Side chains at a nanobody interface with TVG0793261

The surface covered by the binder on the TVG0793261 protein of Thermoplasma volcanium brings together helix, strand and loop, with hydrophobic side chains lying among charged ones. All structures and outcomes described here came from a computational model and remain unverified by experiment.

Target sequence: MLRKRYIVVYSETPELLSDALFRKFRCKTKFRKENFIIVLASQFNKDKVINYINSEIIGSRTLVTSGTMRKCKAYINDIIGEDETDFEKRSREIEIRNTNQKR

Starting nanobody: QVQLQESGGGLVQAGGSLRLSCTASGRTSSIRVTGWFRQAPGKDREFVAAILWKIGITDNAGSVKGRFTISRDNAKNTVYLQMNSLKPEDTAVYYCAALLRYSRLGNFPPDYWGQGTQVTVSS

Computed backbone of the complex, before any changes:
């Protein structure tokens, strides 16, 4: 049974990396947000893909591997901080300001 | 807004070690990349090392590779630069820097700078 391996990758040049991985390994990029991509590999070529990224593509590094896109997306969203305290702090600061203006 | 405060600079003999610290305050959860730059007298500021927020992936300038290690303590909002096997050419003012978005890791374009700490390596 062919098992899917999703690789989260940080890249300074995500478009260049995506093209290189497709041309060399036929790996498809399944997701991108900012400088992070998720690449689909198999259990058989995962290690070759990882080694290629880390040794041959300047400014790119693999981060985690998972069998599910859900875990990979959660990893990226945690790193980017879309649920970050800063938005909550900003919202709280606005809320405090509005409360102080209540009369 | 983010404030960066360096510490740990000083005078050290060649072959010695120093550990620089940079503590961030303010909107620290917005930080995505942190790192160190340095400027020797009469030279342009140059990249030394960077670390990605939360994932711990690092990059070092070639001239310090294998000698300097950047690390982060997420709970303390502090970045460290462990400098080993110091050489006279490492003498510079070292600046902590932060970027509030992900970008290239090497010579990244900081949004904020610290005030700098002097490192002097005597021969």
């Amino acid at each position: 049974m062919l098992r899917k391996r999703y690789i989260v990758v940080y890249s300074e040049t995500p478009e260049l990396l995506s093209d290189a991985l497709f041309r060399k390994f036929r790996c498809k990029t399944k997701f991108r947000k900012e400088n992070f991509i998720i690449v689909l590999a198999s259990q058989f070529n995962k290690d070759k893909v990882i080694n290629y990224i880390n040794s041959e593509i300047i400014g790119s590094r693999t981060l985690v591997t998972s069998g599910t896109m859900r875990k990979c997306k959660a990893y990226i969203n945690d790193i980017i901080g879309e649920d970050e305290t800063d938005f909550e702090k900003r919202s709280r600061e606005i809320e405090i300001r509005n409360t102080n203006q209540k009369r | 807004q983010v404030q960066l405060q360096e510490s740990g600079g000083g005078l050290v003999q060649a072959g010695g070690s120093l550990r620089l610290s940079c503590t961030a305050s303010g909107r620290t959860s917005s930080i995505r990349v942190t790192g160190w730059f340095r400027q020797a007298p009469g030279k342009d500021r140059e990249f030394v090392a960077a670390i990605l927020w939360k994932i711990g992936i690092t990059d070092n300038a070639g001239s310090v590779k294998g000698r300097f290690t950047i690390s982060r303590d997420n709970a303390k909002n502090t970045v460290y630069l462990q400098m080993n096997s110091l050489k006279p050419e490492d003498t510079a003012v070292y600046y902590c820097a932060a970027l509030l978005r992900y970008s290239r890791l090497g010579n990244f374009p900081p949004d904020y700078w610290g005030q700098g700490t002097q490192v002097t390596v005597s021969s």

Residues are numbered sequentially along each chain, without an antibody numbering scheme. The target's strands contributed Y10, K33, F36, R61 and L63, its helices Y75, D78, I79, I80 and E84, and its loops E34, N35, G81, E82 and D83. Every substitution was in the 123-residue binder and was made on the incumbent, the best design up to that point.

The first trial was S29P+Y102K, in CDR1 and CDR3. The model could not place the starting design reliably, so neither old residue had known contacts. The pair was predicted to diminish binding. The variant also lacked a dependable position, and the effects of the two substitutions could not be separated.

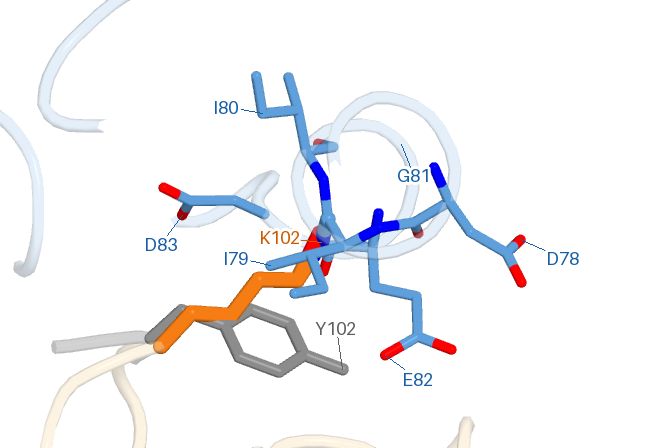
Y102K near target D78 through D83, with the old binder laid onto the new pose, the old side chain in gray, the new in orange and target residues in blue. Each close-up shows one of several predicted models, with close polar atoms joined by dashes; the text follows the consensus of the predictions, so the two can differ.

I55A shortened a branched CDR2 side chain whose partners were likewise unknown. The variant was expected to be a weaker binder. Lost hydrophobic surface was a possible cause, but no reliable contacts supported that reading.

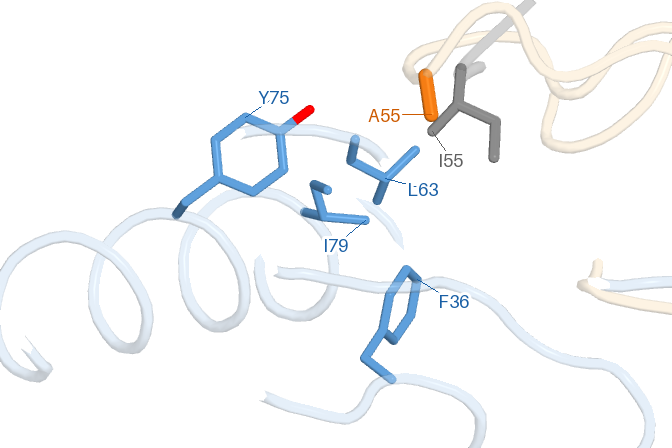
I55A with target F36, L63, Y75 and I79.

L52E put a negative charge in place of a CDR2 leucine, again with no established contacts. Predicted binding stayed about the same. With neither design securely docked, this said little about what the position preferred.

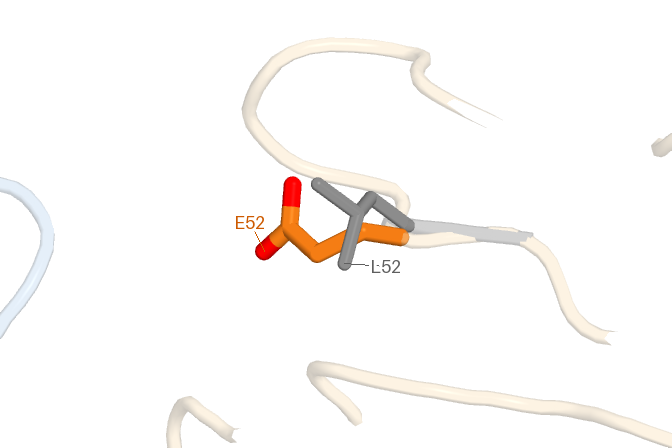
L52E, with the old binder laid onto the new pose and no target residue near enough to draw.

S29Y exchanged the small CDR1 serine, which had no assigned partner, for an aromatic ring. It made no appreciable difference to predicted binding, and the binder's placement remained uncertain.

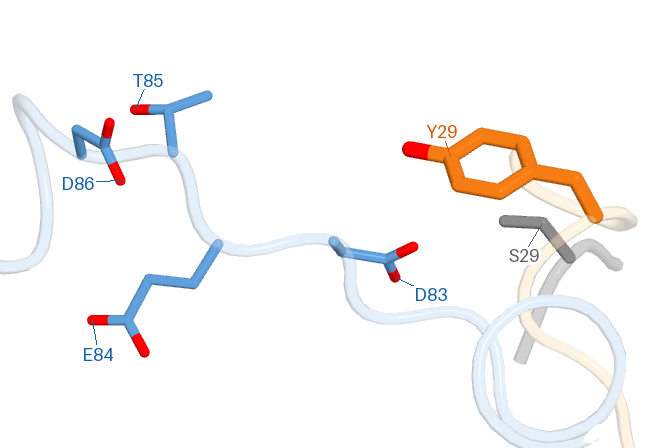
S29Y with target D83, E84, T85 and D86.

R104G removed a long, charged CDR3 side chain whose surroundings were still undefined. This was predicted to boost binding greatly, and the variant became the incumbent. The model now placed the binder with confidence, although G104 itself only grazed target N35. Shedding bulk or gaining backbone freedom may have let the rest of the loop settle against the target.

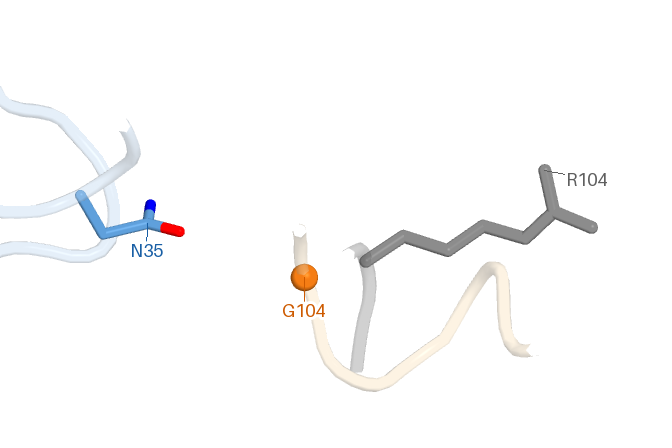
R104G beside target N35, with the old binder laid onto the new pose.

L100A trimmed a CDR3 leucine that rested against target E84. The variant was expected to be a much weaker binder, and it no longer docked reliably. Leucine can cover the carbon stem of a glutamate, but the size of the loss suggested that it also helped to shape CDR3.

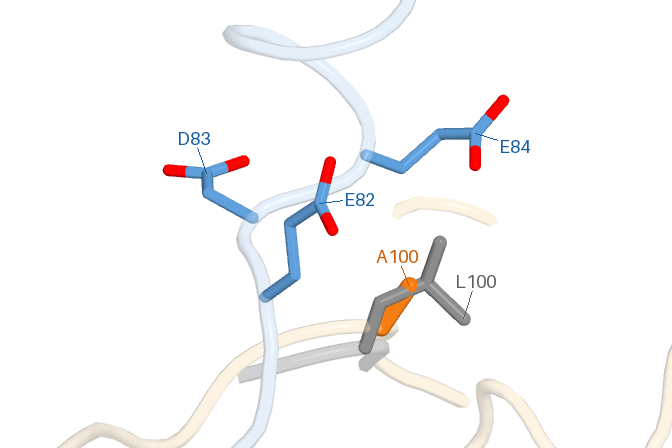
L100A near target E82, D83 and E84, with the variant laid onto the earlier design's pose.

L52S replaced the CDR2 leucine, now seen to lie against target I79, with a small polar residue. Predicted binding diminished sharply, and the defined binding position was lost. Serine probably left the helix's isoleucine without an adequate hydrophobic partner, a cost that the earlier glutamate could not have revealed in an undocked design.

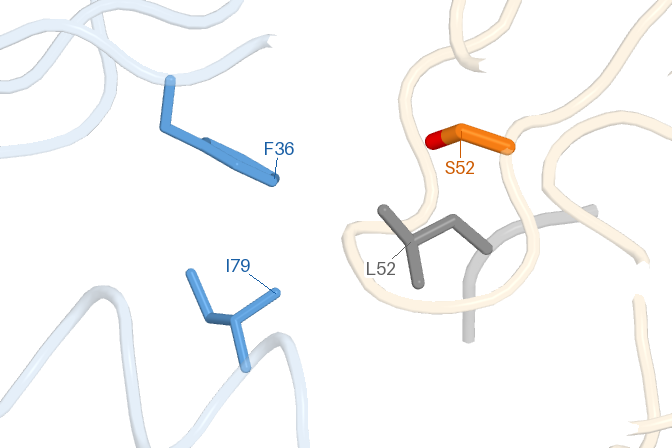
L52S with target F36 and I79.

R101Q neutralized a CDR3 arginine that formed a salt bridge with target E34 and ran along I80, G81, E82 and D83, while passing close to the like charge of K33. The substitution was predicted to diminish binding. Glutamine only brushed the stretch from I80 to E84 and made no salt bridge. Arginine's reach and attraction to this acidic region apparently outweighed any repulsion from K33.

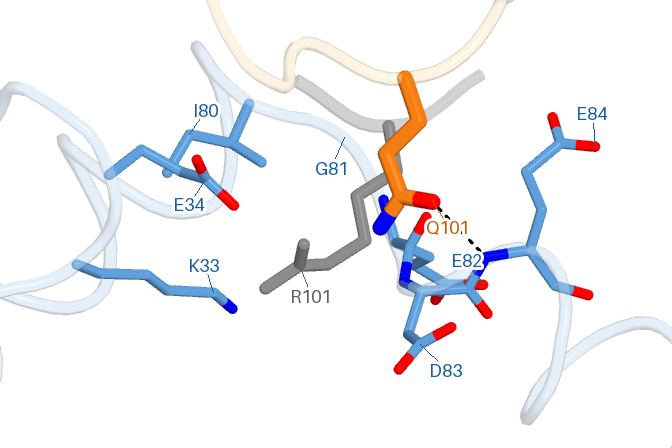
R101Q with target K33, E34 and I80 through E84.

L99R+P110G changed two CDR3 residues, neither in consistent contact with the target. The double variant was expected to be a stronger binder and took over as the incumbent. The new residues made no lasting contact either, so the interface did not explain the gain. Added positive charge or altered loop flexibility might have contributed, but neither substitution was tested alone.

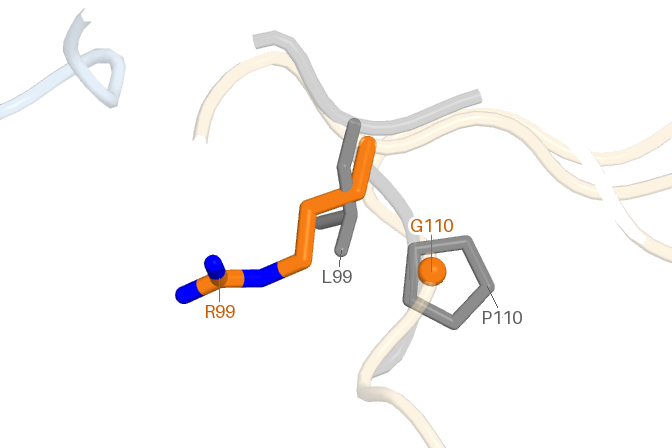
L99R+P110G, with no target residue near enough to draw.

I55V took one carbon from a CDR2 isoleucine that nestled among target Y10, F36, L63 and I79 and made a backbone hydrogen bond with R61. Predicted binding was essentially unchanged, and the incumbent stayed. Valine kept the hydrogen bond and the contact with I79 but lost the others. Elsewhere, binder D59 approached the like charge of target E12, and binder R32 lost a hydrogen bond to the backbone of I79. A branched hydrophobic residue seemed adequate even without filling the whole patch.

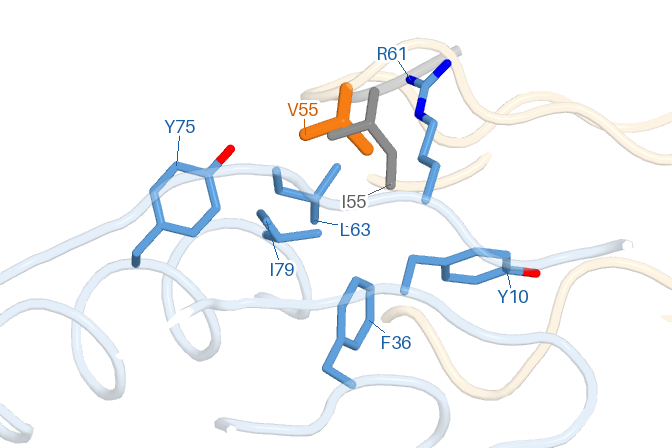
I55V with target Y10, F36, R61, L63, Y75 and I79.

W53L replaced a CDR2 tryptophan that had no persistent contact with the target. It was predicted to boost binding and was carried forward into the incumbent. Leucine did not engage the target either. Contacts therefore offered no explanation, though a smaller residue might have helped the loop position its neighbors.

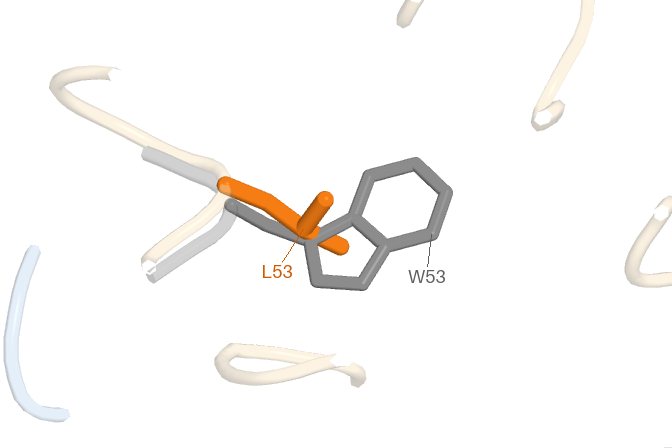
W53L, with no target residue near enough to draw.

I55W put a large aromatic side chain where isoleucine met target Y10, F36, L63 and I79 and bonded through the backbone with R61. A far weaker binder was expected, and the model could no longer settle on a placement. Given that valine had been tolerated, the likeliest reason was that the rigid double ring did not fit the available space.

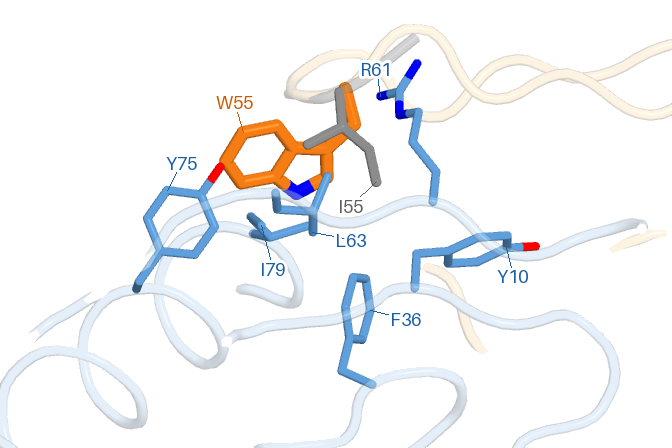
I55W among target Y10, F36, R61, L63, Y75 and I79, with the variant laid onto the earlier design's pose.

G104R restored the original CDR3 arginine in place of the glycine that lightly touched target N35. The reversal was predicted to diminish binding. Arginine gained a hydrogen bond to the backbone of target E12, but binder R32 lost its salt bridge with D78 and binder R101 its contact with G81. Accommodating the long side chain probably disturbed more valuable interactions, in keeping with the earlier benefit of removing it.

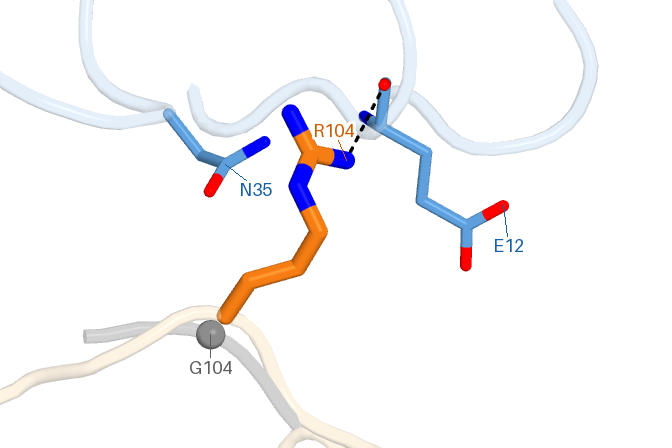
G104R with target E12 and N35.

Y102L removed the ring and hydroxyl of a CDR3 tyrosine that lay against target E34, N35, F36 and I80. The tyrosine also hydrogen-bonded to N35, and its backbone paired with that of I80. The variant was expected to bind much more weakly and had no reliable docked position. Leucine was hydrophobic but probably could not replace a broad, flat ring with a polar tip at this partly polar site.

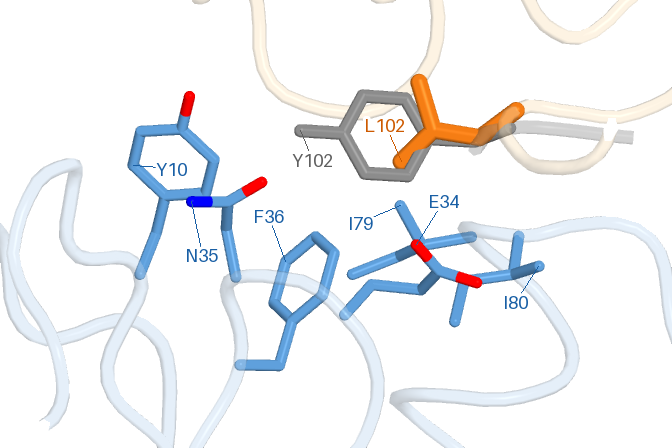
Y102L with target Y10, E34, N35, F36, I79 and I80.

R32F made an aromatic residue of a CDR1 arginine that touched target I80 and G81 and held D78 by both a salt bridge and a hydrogen bond to its backbone. The prediction was for greatly diminished binding. Phenylalanine lay against I79, I80 and G81, and the binder moved on the target. Binder R101 gained a salt bridge with E82 but lost the one with E34, along with its proximity to K33, and binder L52 left I79. The polar hold on D78 had probably helped to orient the whole interface.

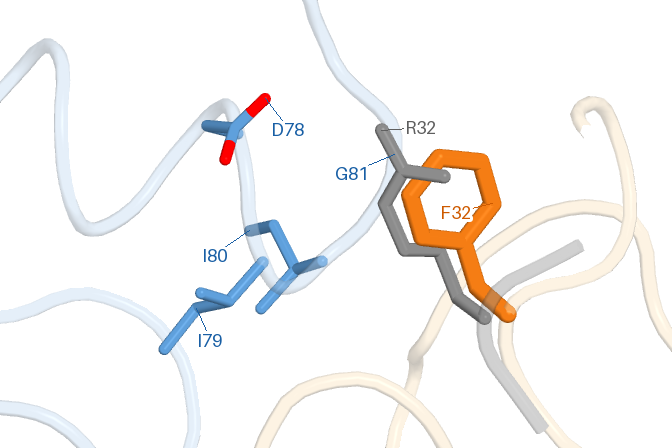
R32F with target D78, I79, I80 and G81.

I55V was then tried on the incumbent carrying W53L, where isoleucine still touched target Y10, F36, L63 and I79 and made its backbone bond with R61. Once again, predicted binding hardly moved, and isoleucine was retained. Valine preserved the bond and this time reached L63 as well as I79, which suggested that the contacts with Y10 and F36 were dispensable at this position.

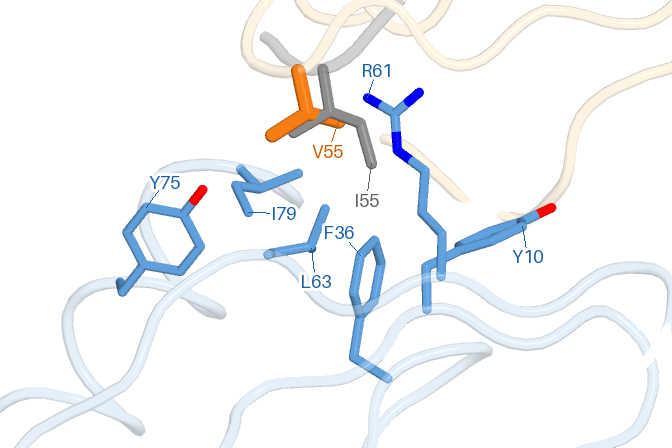
I55V in the W53L background, with target Y10, F36, R61, L63, Y75 and I79.

L52F enlarged the CDR2 leucine that sat against target I79. This variant was expected to be a much weaker binder. Phenylalanine met F36 instead, and the binder shifted, costing R32 its salt bridge with target D78 and R101 its contacts with G81 and E82. Taken with the serine result, this suggested that the docked interface needed a hydrophobic residue of about leucine's size.

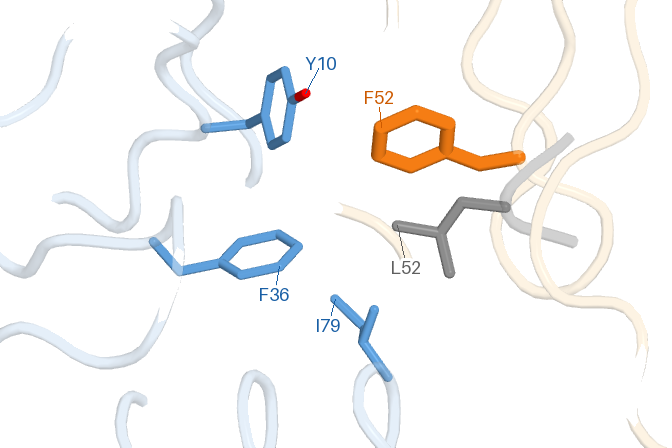
L52F with target Y10, F36 and I79.

The best design overall carried W53L+L99R+R104G+P110G. It was expected to be a far stronger binder than the starting nanobody, and its modelled interface was confident.

Final sequence: QVQLQESGGGLVQAGGSLRLSCTASGRTSSIRVTGWFRQAPGKDREFVAAILLKIGITDNAGSVKGRFTISRDNAKNTVYLQMNSLKPEDTAVYYCAARLRYSGLGNFPGDYWGQGTQVTVSS

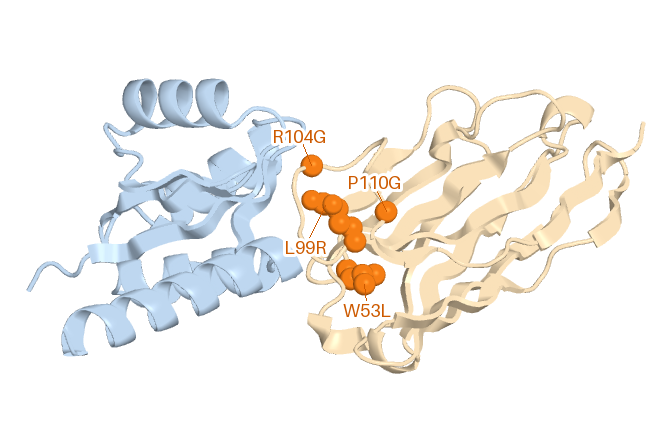
The final complex, with the target in pale blue, the binder in pale orange and side chains that differ from the start as orange spheres.

The predictions favored a binder that combined closely fitted hydrophobic residues with positive charges aimed at the target's acidic groups. In CDR2, the patch around target I79 suited leucine at 52 and isoleucine or valine at 55. Binder K54 also touched I79 and formed a salt bridge with D78, and binder I57 lay against Y10, although neither was varied. Arginine was favored at 32 to hold target D78 and at 101 to reach E34 and the loop after I80. CDR3 also did best with tyrosine at 102, against N35, F36 and I80, leucine at 100, against E84, and glycine at 104. W53L and the pair L99R+P110G helped without evident contacts of their own. The changes to avoid, according to the model, were large aromatics at 52 or 55, small residues at 52 or 100, arginine at 104, and loss of either the charges at 32 and 101 or the tyrosine at 102.